# Nanobody variants against a DUF192 domain-containing protein

The target was a DUF192 domain-containing protein from the Microgenomates group, possibly a single domain of it.

Target sequence: MVGVAFKKNITPVYFETRWGLHTFFVRKPIDVVICDDNFIVRKIMRNLKPWKVLFWDPRYKKVLELPLNYKKYSKVKIGDRIQF

Starting nanobody: QLQLVETGGGLVKPGGSLRLSCVVSGFTVSDYLMAWVRQAPGKELEWVSSILPSEGATWYEDSVKGRFTISTDNAKNTLYLQMSSLKPEDTAVYYCARDSGSEEYEDYWGQGTQVTVSS

Structure prediction before any mutation:
């Protein structure tokens, strides 16, 4: 399980994991977008608050951690193909 | 009011077995991706196992493969973790958790049950 980076929540962060993430020690809420291997959005969690645990279908490993309402991804929906 | 309650933890000798139970109310366990996660003292949370009952799919962290089995009993609305060949490094608080699906939603998890593997 991956801890979210606590010092870099002002720009998007991309990483790969299948095993969930946690926001322990995160200072601000974040948005999280999870994609399959073809960069199709399969899960979106907006306004994920500090001190939470998020997990998802382990078939998906592409994780995009975002500042809240980050402009480039603010309108992304399930099923969209996106670029990181 | 959603509730997940873990039971079945305890003190066991190395090589022993335990079955953890997660009794669920407020939702149907077979409708969701379910998981066990654990936290050992002073360590980060570690994912242990997941099940997607609708597809009959299960996943395990490498260190527990072949020793742990995740399952559900839909009649009892209960998630299980059968643990065998337990080792001291399995000592942790074990939590069951539900994924909220593909939309924006808060995930849920229980209060945890302590497993201690010690001679």
């Amino acid at each position: 399980m991956v801890g979210v980076a606590f010092k870099k929540n002002i720009t998007p962060v991309y990483f790969e994991t299948r095993w969930g993430l946690h926001t322990f020690f995160v200072r601000k809420p974040i948005d999280v977008v999870i994609c399959d291997d073809n960069f199709i959005v399969r899960k979106i969690m907006r306004n994920l608050k500090p001190w939470k645990v998020l997990f998802w279908d382990p078939r998906y490993k592409k994780v995009l951690e975002l500042p809240l309402n980050y402009k480039k991804y603010s309108k992304v929906k399930i099923g969209d193909r996106i670029q990181f | 009011q959603l509730q997940l309650v873990e039971t079945g933890g305890g003190l066991v000798k190395p090589g022993g077995s335990l079955r953890l139970s997660c009794v669920v109310s407020g939702f149907t366990v077979s409708d969701y991706l379910m998981a066990w996660v654990r936290q050992a003292p002073g360590k980060e949370l570690e994912w242990v196992s997941s099940i997607l009952p609708s597809e009959g799919a299960t996943w395990y962290e490498d260190s527990v493969k072949g020793r742990f089995t995740i399952s559900t009993d839909n009649a009892k609305n209960t998630l299980y973790l059968q643990m065998s060949s337990l080792k001291p490094e399995d000592t942790a608080v074990y939590y069951c958790a539900r994924d909220s699906g593909s939309e924006e939603y808060e995930d849920y998890w229980g209060q945890g049950t302590q497993v201690t593997v010690s001679s």

The site consisted mostly of loops, with a short strand at target Lys43 to Met45. It combined nonpolar target residues (Trp19, Val53 to Trp56, Pro58) with basic ones (Lys43, Arg46, Lys52, Arg59). All structures and binding effects here were computed, not measured, and may be mistaken.

Each variant was made from, and compared with, the best design at that point, called the reference. Numbering is sequential along each chain, and residues belong to the nanobody unless marked as the target's.

1. p.Glu55Asp + p.Gly101Asp. Glu55 in CDR2 had formed a salt bridge with target Arg59, and Gly101 in CDR3 had grazed target Lys43. The pair was predicted to be helpful and became the reference. Asp55 hardly reached target Arg59, and Asp101 had no steady partner. Glu106 lost its bridge to target Lys52, but Ser100 and Glu103 gained backbone hydrogen bonds to target Lys43 and Arg46, and Glu103 lay against target Ile44. A better seated CDR3 may explain the gain, though neither replacement was tested alone.

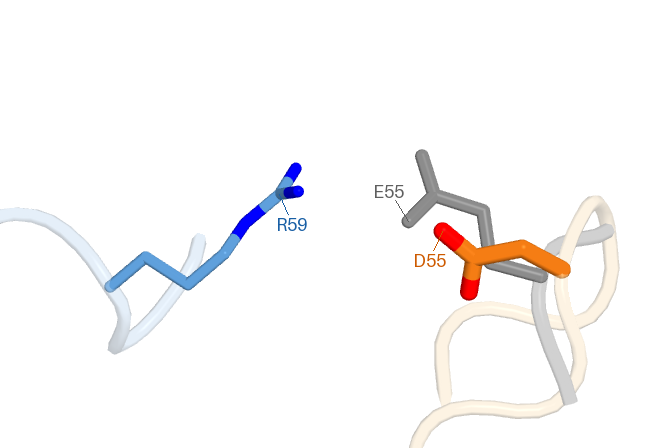
p.Glu55Asp, with the old side chain in gray, the new one in orange and target Arg59 in blue. These views use one predicted model apiece and draw its polar contacts as dashes; only those that persist from model to model count as bonds in the text.

2. p.Asp99Lys + p.Asp107Gln. These CDR3 aspartates had formed salt bridges with target Lys43 and Lys52, respectively. The variant was predicted to destabilize the complex severely. No reliable binding pose emerged, plausibly because two charge pairs were removed and a positive charge was placed near a target lysine.

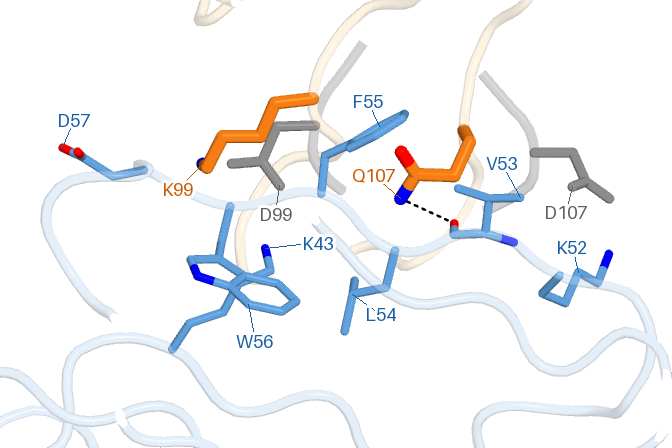
p.Asp99Lys + p.Asp107Gln, with target Lys43 and Lys52 to Asp57.

3. p.Ser102Asn + p.Tyr105Asn. In CDR3, Ser102 had brushed target Ile44 and Met45. Tyr105 had rested against target Met45, Leu48, Lys52, Val53 and Leu54, hydrogen bonding to the backbone of that valine. Together the replacements were predicted to be harmful. The nanobody could not be placed with confidence, but asparagine was probably too small and polar to cover the tyrosine's patch.

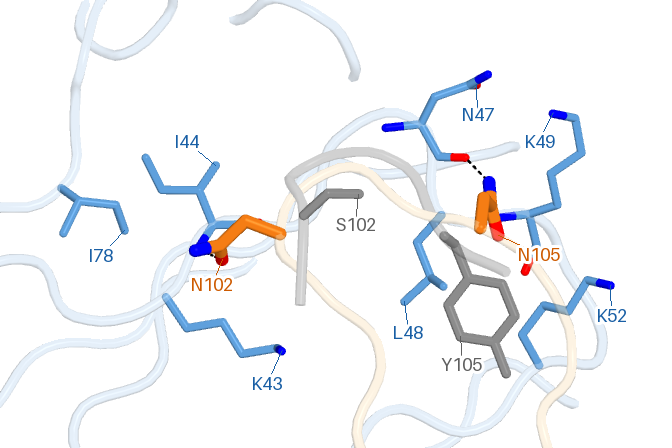
p.Ser102Asn + p.Tyr105Asn, with target Lys43, Ile44, Leu48 and Lys52.

4. p.Asp55Glu + p.Ala57Leu. In CDR2, Asp55 had only skimmed target Arg59, and Ala57 had made no lasting contact. Predicted to stabilize the complex, this variant became the reference. The restored Glu55 also only skimmed target Arg59, whereas Leu57 packed against it. Leucine can cover the hydrocarbon part of an arginine, a plausible but unisolated source of the gain.

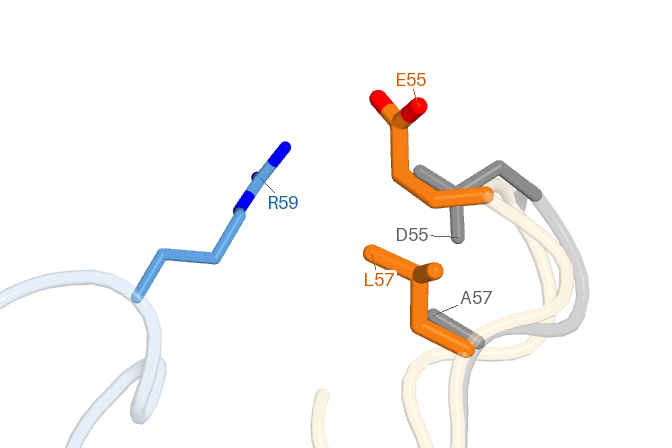
p.Asp55Glu + p.Ala57Leu beside target Arg59.

5. p.Asp99Glu. Asp99 in CDR3 had paired with target Lys43. The replacement was predicted to be helpful and was carried forward. Glu99 kept the salt bridge and also reached target Phe55 and Trp56, so the extra methylene apparently added packing without sacrificing the charge pair.

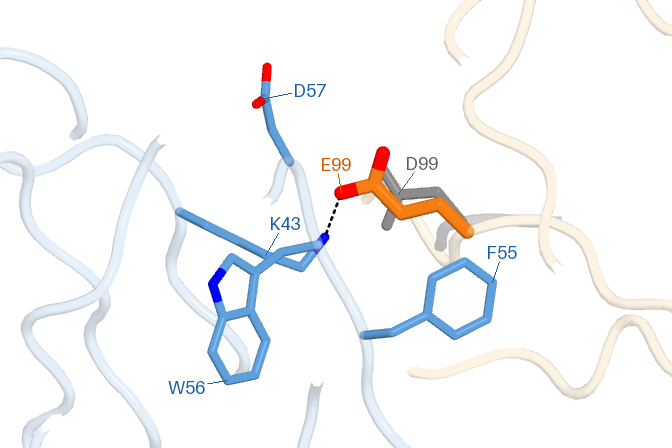
p.Asp99Glu, with target Lys43, Phe55 and Trp56.

6. p.Ser102Pro + p.Tyr105Asp. Ser102 had lightly touched the target strand, while Tyr105 had covered the patch around target Met45 and Leu54. The pair was predicted to be very harmful. Pro102 met target Met45, and Asp105 bridged to target Lys49 and Lys52, but Glu99 came away from target Phe55 and Trp56. New charge pairs seemingly could not repay the loss of broad aromatic packing, and proline may also have strained CDR3.

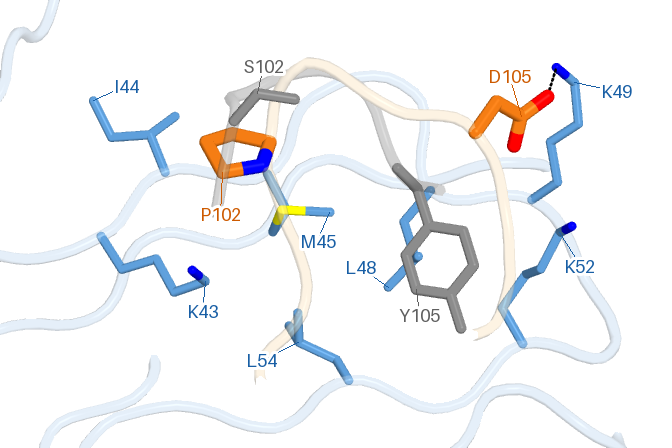
p.Ser102Pro + p.Tyr105Asp, with target Met45, Leu48, Lys49 and Lys52.

7. p.Glu104Val. Glu104 in CDR3 had made only glancing contact with target Met45. Valine here was predicted to destabilize the complex. Its contact was equally faint, so the contacts did not explain the result.

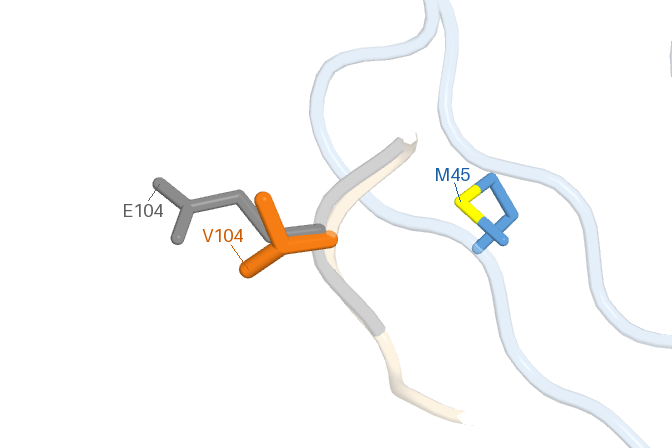
p.Glu104Val beside target Met45.

8. p.Leu33Ile + p.Glu55Gly. Leu33 in CDR1 had lain against target Phe55 and Trp56, and in the current reference Glu55 had bridged to target Arg59. The combination was predicted to destabilize the complex greatly. Ile33 instead met target Asp57 and Pro58, Gly55 had no stable partner, and Leu57 left target Arg59. Both the lost packing and the lost charge may have mattered, despite new hydrogen bonds from Ser100 to target Phe55.

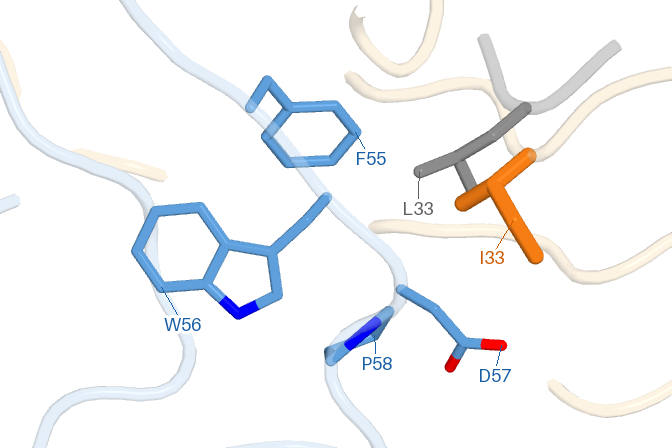
p.Leu33Ile, with target Phe55 to Pro58.

9. p.Glu103Leu. Glu103 in CDR3 had packed against target Ile44 and held target Arg46 through both a backbone hydrogen bond and a salt bridge. The change was predicted to be harmful. Leu103 preserved the packing and the backbone bond, which pointed to the missing charge pair as the cause.

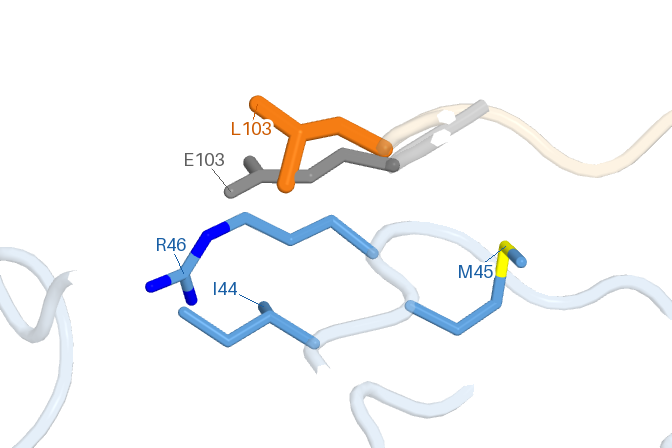
p.Glu103Leu, with target Ile44, Met45 and Arg46.

10. p.Glu55Asp + p.Tyr105Trp. Glu55 had paired with target Arg59, and Tyr105 had covered its patch while bonding to the backbone of target Val53. This variant was predicted to be strongly harmful. Asp55 kept the bridge, but Trp105 shifted to target Met45 through Leu48 and lacked the hydrogen bond. Leu33 and Glu99 both lost target Phe55. The larger ring probably did not fit where tyrosine had, although its effect was not isolated.

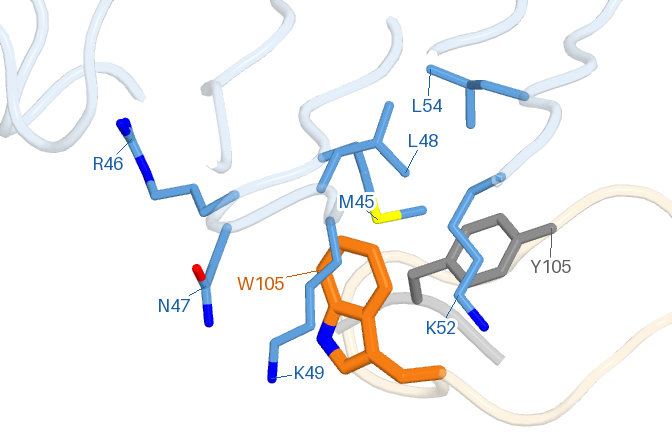
p.Tyr105Trp, with target Met45 to Lys49, Lys52 and Leu54.

11. p.Trp59Met. Trp59 in CDR2 had contacted target Trp19 and Pro58. Methionine was predicted to destabilize the complex. It touched target Pro58 and Arg59 but no longer target Trp19, suggesting that a flexible chain was a poor substitute for the broad indole ring.

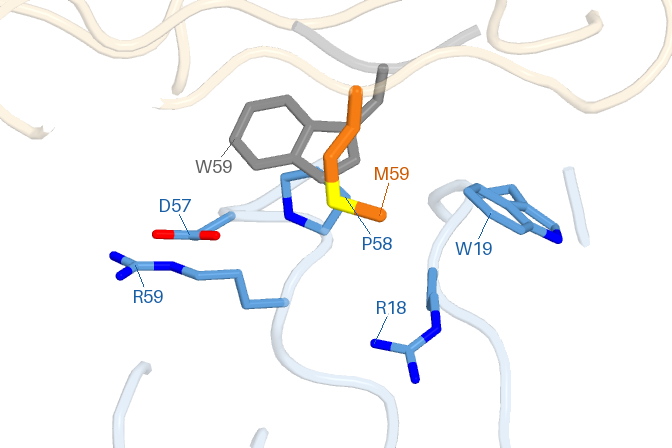
p.Trp59Met, with target Trp19, Pro58 and Arg59.

12. p.Trp59Leu. The same tryptophan, spanning target Trp19 and Pro58, gave way to a branched side chain. This was predicted to be very harmful. Leu59 retained only target Pro58. As with methionine, being hydrophobic seemed insufficient without the reach to cover both partners.

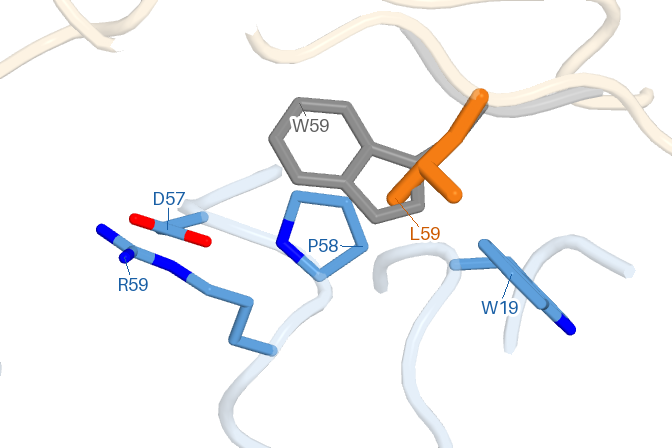
p.Trp59Leu, with target Trp19 and Asp57 to Arg59.

13. p.Glu99Phe. Glu99 had combined a bridge to target Lys43 with packing against target Phe55 and Trp56. The replacement was predicted to destabilize the complex sharply. Phe99 touched all three but could form no salt bridge, and Leu33 lost target Phe55. The position appeared to need negative charge more than added nonpolar bulk.

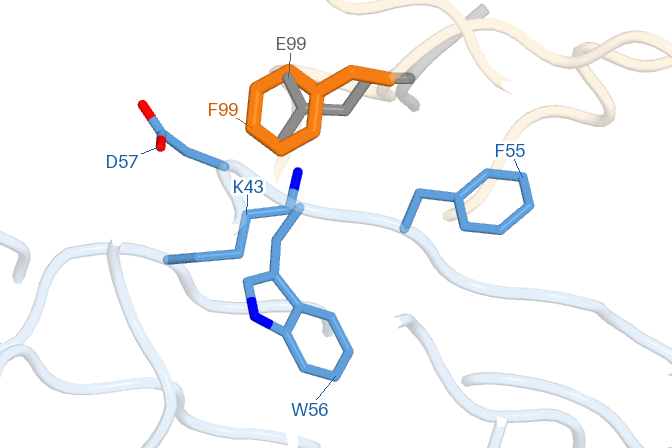
p.Glu99Phe, with target Lys43, Phe55 and Trp56.

14. p.Ser100Trp. Ser100 in CDR3 had bonded to target Lys43 through its backbone. Tryptophan was predicted to be highly harmful. It kept that bond and added contacts with target Lys43, Met45 and Leu54. However, Leu33, Glu44 and Leu57 lost their respective contacts with target Phe55, His22 and Arg59, as though the bulky ring had tilted the nanobody.

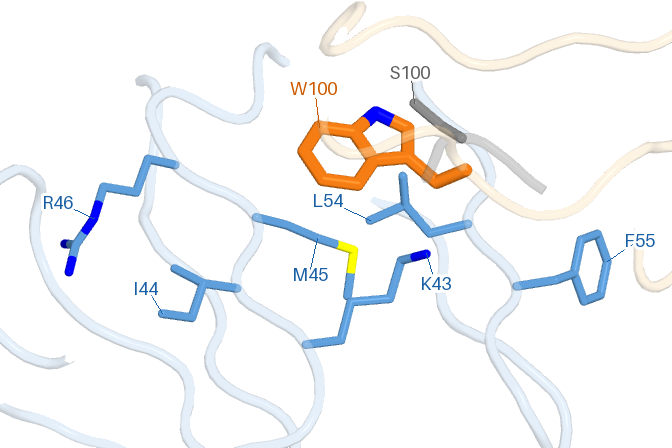
p.Ser100Trp, with target Lys43, Met45, Leu54 and Phe55.

15. p.Leu52Val. Leu52 in CDR2 had scarcely reached target Asp57 and Arg59. Shortening it was predicted to destabilize the complex substantially. Val52 made no consistent contact, Glu99 lost target Phe55, and Trp59 gained target Arg59. These shifts hardly explained so large an effect; leucine may have supported the shape of CDR2.

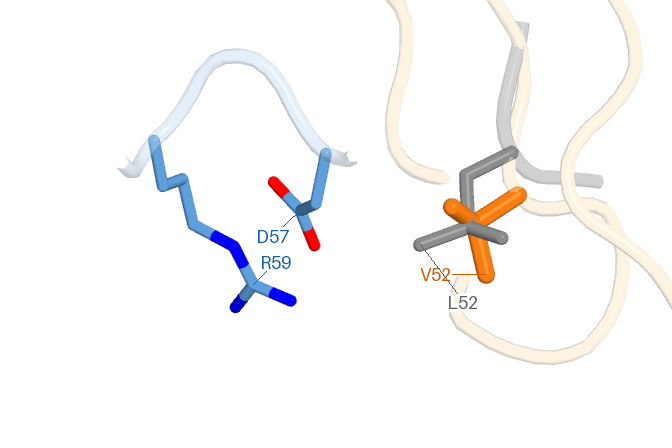
p.Leu52Val, with target Asp57 and Arg59.

16. p.Leu33Trp. Leu33 had sat against target Phe55 and Trp56. Enlarging it was predicted to be harmful. Trp33 moved to target Asp57 and Pro58, hydrogen bonding to the aspartate, while Glu55 and Glu99 lost their salt bridges. Isoleucine had also left the target's aromatic pair, so leucine's shape seemed to suit this spot.

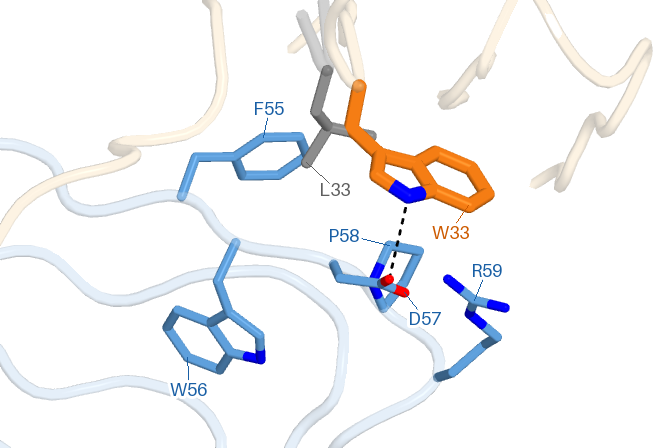
p.Leu33Trp, with target Phe55 to Arg59.

17. p.Ser50Tyr. Ser50 in CDR2 had made marginal contact with target Pro58. Tyrosine was predicted to stabilize the complex, and the variant became the reference. Tyr50 packed against target Trp19, Phe55 and Pro58 and hydrogen bonded to the backbone of target Trp19, while Ser102 gained a bond to target Ile44. The ring probably filled spare space between target loops, outweighing the loss of the Glu44 hydrogen bond and the Glu55 salt bridge.

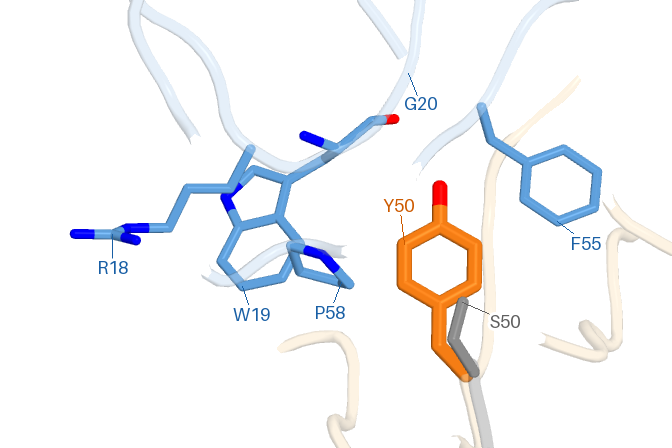
p.Ser50Tyr, with target Trp19, Phe55 and Pro58.

18. p.Tyr50Pro. Tyr50 had linked target Trp19, Phe55 and Pro58. Proline in its place was predicted to be harmful. Pro50 still touched target Trp19 and Pro58 but lacked the hydrogen bond and the contact with target Phe55, again suggesting that tyrosine's length and hydroxyl mattered.

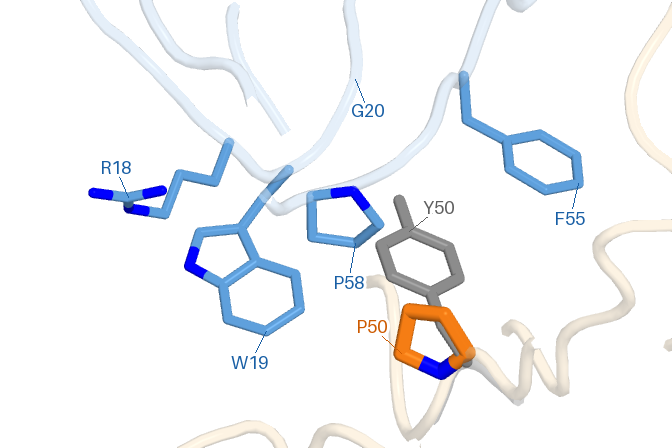
p.Tyr50Pro, with target Trp19, Gly20, Phe55 and Pro58.

The best design overall was variant 17, which differed from the start by p.Ser50Tyr + p.Ala57Leu + p.Asp99Glu + p.Gly101Asp. Together these were predicted to stabilize the complex greatly, and the interface was modelled with confidence.

Final nanobody: QLQLVETGGGLVKPGGSLRLSCVVSGFTVSDYLMAWVRQAPGKELEWVSYILPSEGLTWYEDSVKGRFTISTDNAKNTLYLQMSSLKPEDTAVYYCARESDSEEYEDYWGQGTQVTVSS

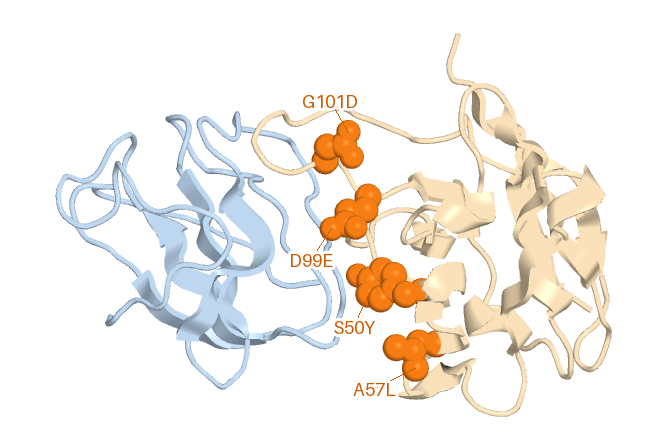
The final complex, with the target in pale blue, the nanobody in pale orange and side chains that differ from the start as orange spheres.

The predictions favored closely fitted cover for the target's nonpolar loops: leucine at 33 against target Phe55 and Trp56, and tyrosine at 50 with tryptophan at 59 across target Trp19 and Pro58. Tyrosine at 105 suited the patch around target Met45 and Val53, and both tyrosines also bonded to the target backbone. Leucine at 57 against target Arg59 was favored only as part of a pair.

Around this core, the predictions favored acids facing basic residues: glutamate at 99 for target Lys43, glutamate at 103 for target Arg46 and, less certainly, aspartate at 107 for target Lys52. They also favored keeping Leu52 and Glu104, despite their sparse contacts. They disfavored trading the CDR3 acids for nonpolar residues, shrinking the aromatic side chains, and placing tryptophan at 33, 100 or probably 105, where new local contacts came with losses elsewhere.